The target is the epsilon chain of ATP synthase from Mycobacterium tuberculosis, a subunit of the enzyme's central stalk.

Target sequence: AELNVEIVAVDRNIWSGTAKFLFTRTTVGEIGILPRHIPLVAQLVDDAMVRVEREGEKDLRIAVDGGFLSVTEEGVSILAESAEFESEIDEAAAKQDSESDDPRIAARGRARLRAVGAID

The site lies mostly on beta strands. The target's Val8, Val10, Val41, Phe68 and Leu79 provide a hydrophobic surface, accompanied by polar and charged residues such as Glu6, Asp11, Asn13 and Glu81. The binder is a 74-residue minibinder that lays two helices against it.

Starting binder sequence: SKAAQARAIAETLFIRRKAQRLVKQLRDNWENAQKDGSVSKEDVEDAKKALQKIERKLKKIEDDLDGQEDAYNS

Folding the sequences together gives this model.
Amino acid sequence: AELNVEIVAVDRNIWSGTAKFLFTRTTVGEIGILPRHIPLVAQLVDDAMVRVEREGEKDLRIAVDGGFLSVTEEGVSILAESAEFESEIDEAAAKQDSESDDPRIAARGRARLRAVGAID
Amino acid sequence: SKAAQARAIAETLFIRRKAQRLVKQLRDNWENAQKDGSVSKEDVEDAKKALQKIERKLKKIEDDLDGQEDAYNS
């Protein structure tokens, strides 16, 4: 079975496709979405990373800012203010941001570090 | 190039429509979750504020896009 996934940021379509599994952190806890998951809505944490596991392909790892998750019978959708693939992230800049005194900048830094695998 | 600009405009329009549909879907789903007790009233209000922020950004993009379409089509 496969899961339809749609990840959309305000200024661009991040990714659409099929997956085996999607994992992220919400304000009420970590959640994993398999095909035919029951409907739900959730808000992602400030420093969220979305992981999309695909058959025969490298996992997608996406840093998400201001995100929402919606699961319906048709699949899972994520809407975000902004999002970045692991491949788009400058790890040194993310580390610098993660050390910022501004909590919003620090959270974005942590999300980007999680996407590149530098922190859990 | 004109072809690259046209693709960028069309892509932005598609994303904006998709994002607007998702905002509506999220508003409806949060309201349903409140009715069945899955989320608190405070959580719904917080989500609406965050969605409003996204809606304002989409409106700004829409205004910028209208200018680009007019320039391209002139």

Each variant is compared with the parent sequence, meaning the best design up to that point. All structures and binding effects described here are computed, and none has been tested by experiment.

## Variant 1: K53H

When K53H is introduced into the parent sequence, predicted binding is left essentially unchanged. Lys53, on binder helix 2, forms a salt bridge with target Glu81 but also sits near the like charge of target Arg104. Histidine still rests against Glu81 and hydrogen bonds to it, so giving up an attraction and a repulsion together may roughly balance. The edit is not kept.

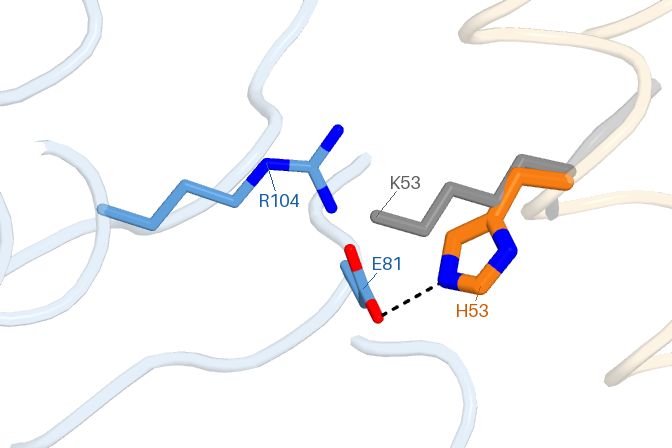
K53H beside target Glu81 and Arg104, with the old side chain in gray, the new one in orange and target residues in blue. Here and below, any dashes link polar atoms that lie close in one sampled model; only those that persist from model to model count as bonds in the text.

## Variant 2: D64R

For D64R, the model expects binding to rise sharply. Asp64 on helix 2 has no lasting contact with the target, whereas arginine reaches target Asp11. A long, positive side chain plausibly suits this acidic loop residue better than a short, negative one. The binder also shifts, bringing its Glu11 against target Arg12 and Asn13, with a hydrogen bond to the Asn13 backbone. D64R is carried forward.

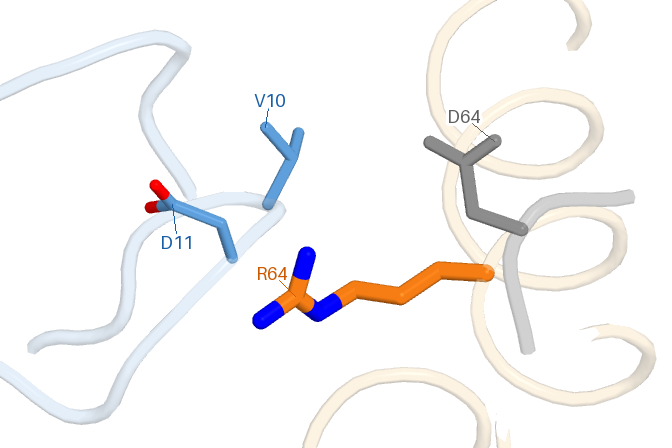
D64R near target Val10 and Asp11, with the old binder laid onto the new pose.

## Variant 3: I61F

In this binder, I61F is predicted to reduce binding greatly. Ile61 on helix 2 makes a hydrophobic contact with target Val10, but phenylalanine lies against target Asp11 instead. The pose shifts, and binder Glu11 loses its hold on target Arg12 and Asn13. The ring may be too bulky for the space isoleucine fills, and the edit is dropped.

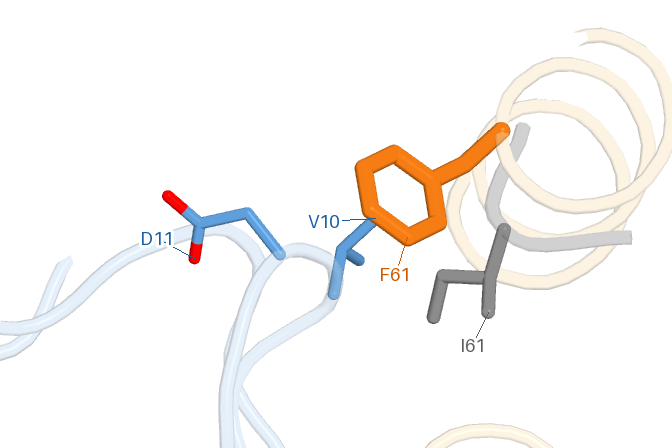
I61F near target Val10 and Asp11, with the old binder superimposed on the new pose.

## Variant 4: K60D

Once K60D is made, the binder is expected to grip the target far more loosely than the parent sequence does. In the parent, Lys60 on helix 2 forms a salt bridge with target Glu81. Aspartate finds no stable partner, and the binder moves, again losing its Glu11 contacts. Placing a negative charge near the target's glutamate is a likely cause. Lys60 stays.

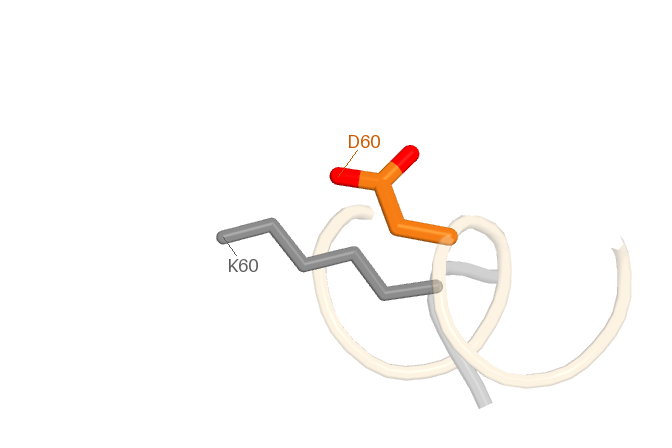
K60D with the old binder laid onto the new pose and no target residue close enough to draw.

## Variant 5: I61N

Introducing I61N into the parent sequence weakens predicted binding severely. Asparagine trades the binder's hydrophobic contact with target Val10 for a hydrogen bond to that residue's backbone, and binder Glu11 disengages as the pose shifts. Together with I61F, this suggests that the position needs both nonpolar character and the appropriate size. Ile61 stays.

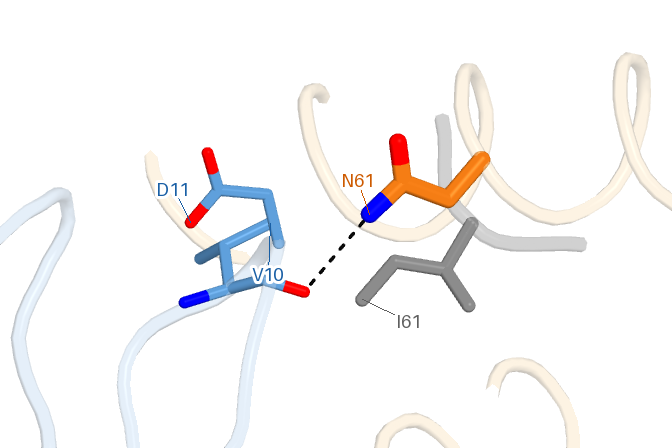
I61N beside target Val10 and Asp11, with the old binder overlaid on the new pose.

## Variant 6: I15D/K18N/A50Y/I61A

For I15D/K18N/A50Y/I61A, the model expects binding to fall steeply. On the parent's helix 1, Ile15 touches target Val8, Val10 and Arg12, and Lys18 pairs with target Glu6. On helix 2, Ala50 grazes target Gln43 and Phe68, while Ile61 meets target Val10. The variant cannot be placed reliably on the target, so there are no new contacts to explain the result. Losing two hydrophobic side chains may contribute, but no single edit can be blamed. None is kept.

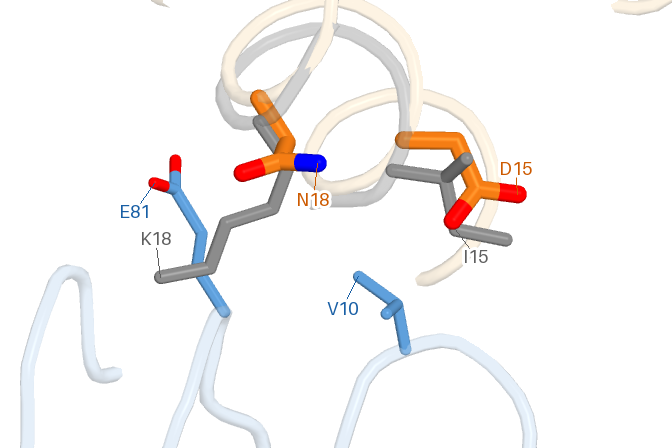
I15D and K18N with target Val10 and Glu81, the old binder laid onto the new pose.

## Variant 7: R21K/L22M/V44T/A50L

In this binder, R21K/L22M/V44T/A50L greatly reduces computed binding. On helix 1, Lys21 lacks the salt bridge that arginine makes with target Glu74, and Met22 touches target Val8 and Leu79 where leucine touches Phe68 and Leu79. On helix 2, position 44 stays out of contact, while Leu50 spreads over target Gln43, Gly66, Gly67, Phe68 and Glu81. The binder adopts a different pose, which obscures the individual effects. The set is dropped.

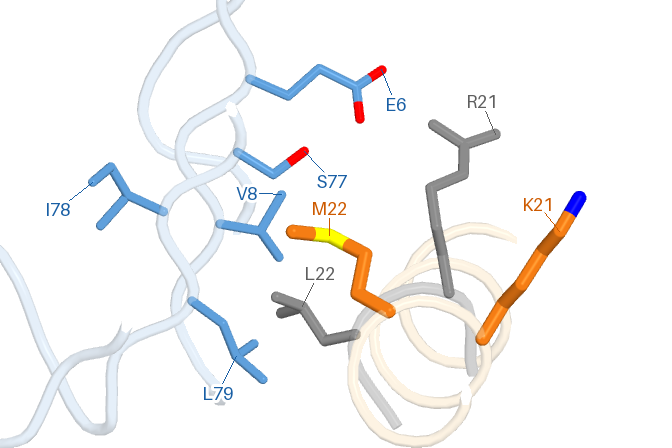
L22M and R21K with target Glu6, Val8, Ser77, Ile78 and Leu79, the old binder laid onto the new pose.

## Variant 8: K53Y

With K53Y, the modelled grip on the target is much looser than that of the parent sequence. Binder Lys53 now lies against target Phe68. Tyrosine keeps that contact, adds target Gln43 and hydrogen bonds to the backbone of target Gly66. On helix 1, however, Phe14 leaves target Val8 and Lys18 loses its salt bridge to target Glu6. Accommodating the large ring may cost more elsewhere than it gains locally. Lys53 stays.

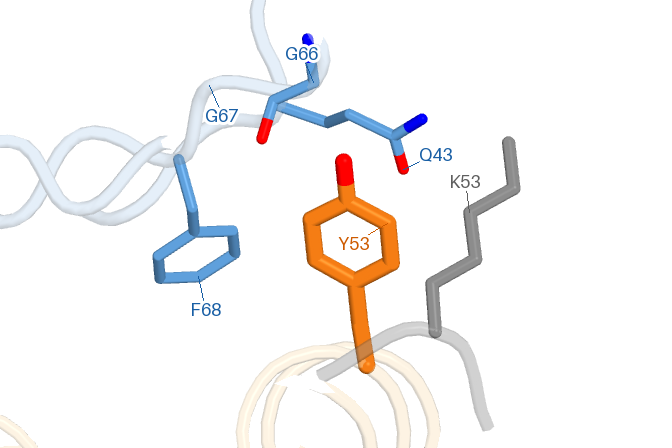
K53Y beside target Gln43, Gly66, Gly67 and Phe68.

## Variant 9: L22M

When L22M is introduced alone into the parent sequence, predicted binding improves. Binder Leu22 touches target Phe68 and Leu79, while methionine extends across target Ser70, Ser77, Ile78 and Leu79. Its flexible, unbranched side chain probably follows the strand surface more closely. The same edit is part of variant 7, so a poorly performing combination can conceal a useful change. L22M is carried forward.

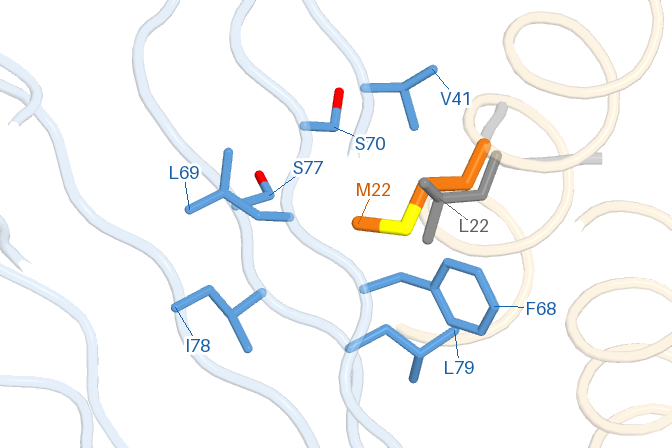
L22M among target Val41, Phe68, Leu69, Ser70, Ser77, Ile78 and Leu79.

## Variant 10: K18V/R21K/A50L/K57L

For K18V/R21K/A50L/K57L, the model expects binding to hold. Binder Val18 gives up lysine's bonds to target Glu6 and Ser77 and meets target Val8, while binder Lys21 pairs with both Glu6 and Glu74 of the target. On helix 2, Leu50 settles against target Val41, Gln43 and Phe68. Binder Leu57 retains contact with target Phe68 and Leu79 but loses lysine's salt bridge to Glu81 and hydrogen bond to the Gly66 backbone. New hydrophobic contacts may simply offset the lost polar ones. The parent sequence is unchanged.

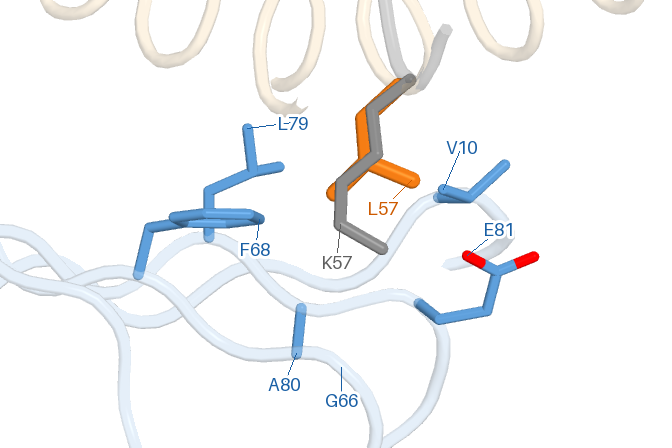
K57L with target Val10, Gly66, Phe68, Leu79, Ala80 and Glu81.

## Variant 11: K18V/R21K/L26A/K57L

In this binder, K18V/R21K/L26A/K57L is predicted to boost binding. Binder Val18 lies against target Glu6 and Val8, binder Lys21 takes over the Glu6 salt bridge, and binder Leu57 covers target Phe68, Leu79 and Glu81. On helix 1, Leu26 rests on target Val41 and Phe68, whereas alanine only brushes Val41.

This variant differs from variant 10 only in having alanine rather than leucine at binder positions 26 and 50. Less bulk near target Val41 and Phe68 may let the helices seat better, though the comparison cannot separate the two positions. All four edits are carried forward.

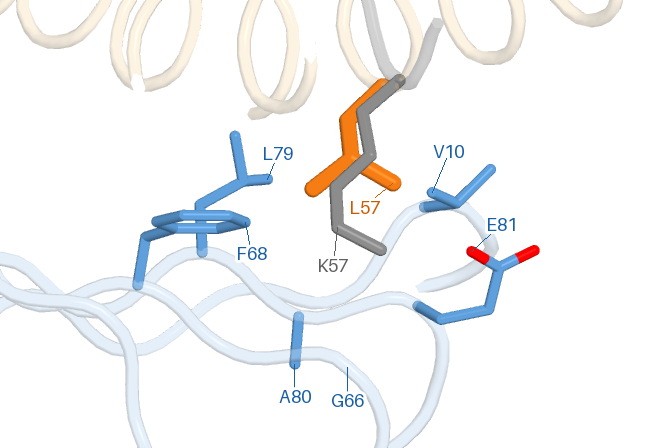
K57L in this variant, beside target Val10, Gly66, Phe68, Leu79, Ala80 and Glu81.

## Variant 12: K21H

Once K21H is made, the binder is expected to grip the target about as tightly as the parent sequence does. Histidine gives up the salt bridge to target Glu6 and leans on target Thr72. Either the new contact compensates or the bridge contributes little, as is common for charge pairs exposed to water. Lys21 stays.

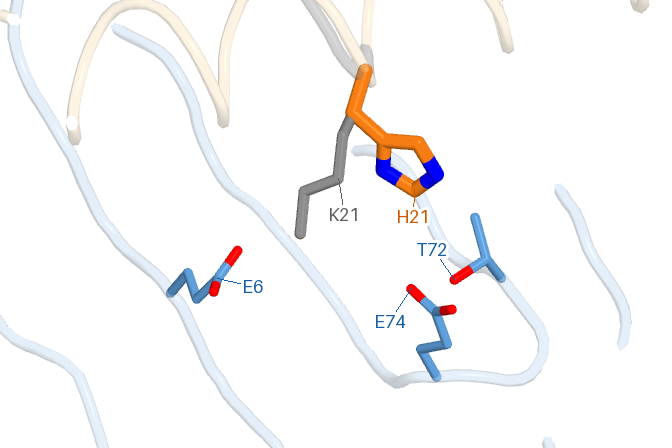
K21H near target Glu6, Thr72 and Glu74.

## Variant 13: K60Y

Introducing K60Y into the parent sequence leaves predicted binding about the same. Tyrosine exchanges the salt bridge with target Glu81 for contact with target Val10. The bridge thus appears replaceable, and aspartate in variant 4 may suffer because it adds a negative charge without a substitute contact. The edit is not kept.

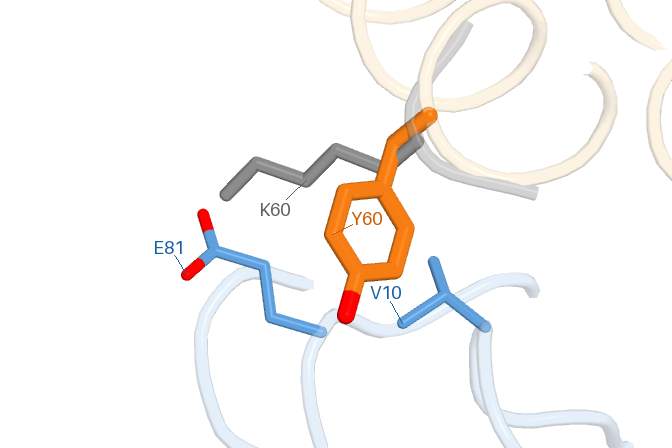
K60Y beside target Val10 and Glu81.

## Variant 14: I15W

For I15W, the model expects a large fall in binding. Ile15 on helix 1 touches target Val8, Arg12 and Asn13, and tryptophan adds target Val10 and Asp11. Yet binder Glu11, one helical turn away, loses its contacts with target Arg12 and Asn13, including the backbone hydrogen bond. The large ring may crowd its neighbor off the target. Ile15 stays.

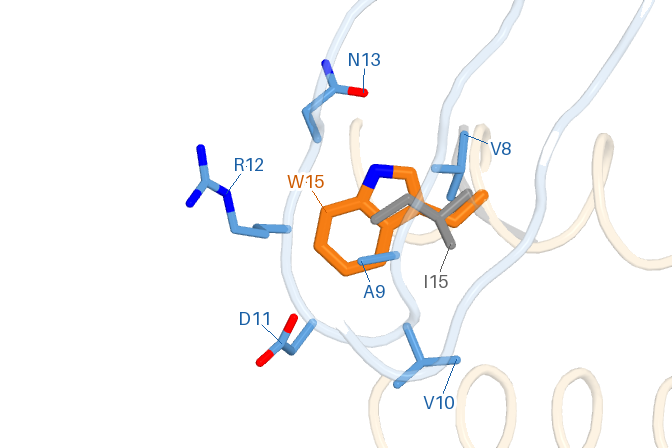
I15W among target Val8, Ala9, Val10, Asp11, Arg12 and Asn13.

## What the predictions favor

The best design is variant 11, which carries K18V/R21K/L22M/L26A/K57L/D64R and is predicted to bind far better than the starting binder.

Final binder sequence: SKAAQARAIAETLFIRRVAQKMVKQARDNWENAQKDGSVSKEDVEDAKKALQKIERLLKKIEDRLDGQEDAYNS

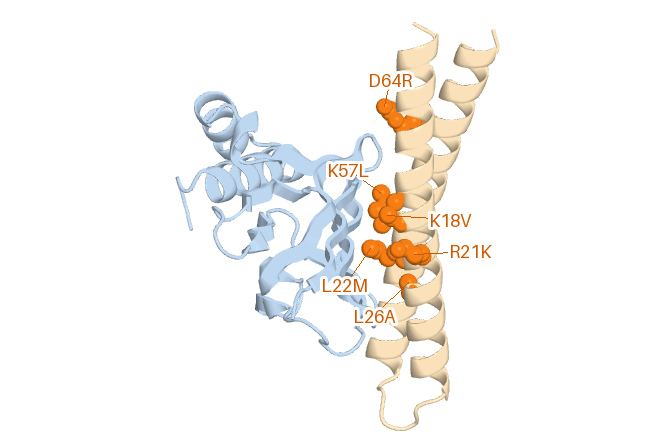
The whole final complex, with the target in pale blue, the binder in pale orange and side chains that differ from the start as orange spheres.

The predictions favor medium-sized nonpolar side chains over the target's hydrophobic surface. On binder helix 1, Ile15 and Val18 join Phe14 at target Val8, and flexible Met22 spans the strands around target Leu79. On helix 2, Ile54 and Leu57 cover target Phe68, and Ile61 fits against target Val10. Alanine at both binder positions 26 and 50 fares better than leucine at both.

Among the polar contacts, the predictions favor arginine at binder position 64, facing target Asp11, and a pose that keeps binder Glu11 against target Arg12 and Asn13. The salt bridges from binder positions 21 and 60 appear replaceable when another contact takes their place. The binder edits to avoid are aspartate at 60, asparagine at 61, and large aromatic rings at 15, 53 or 61, where new local contacts come with losses elsewhere and much weaker predicted binding.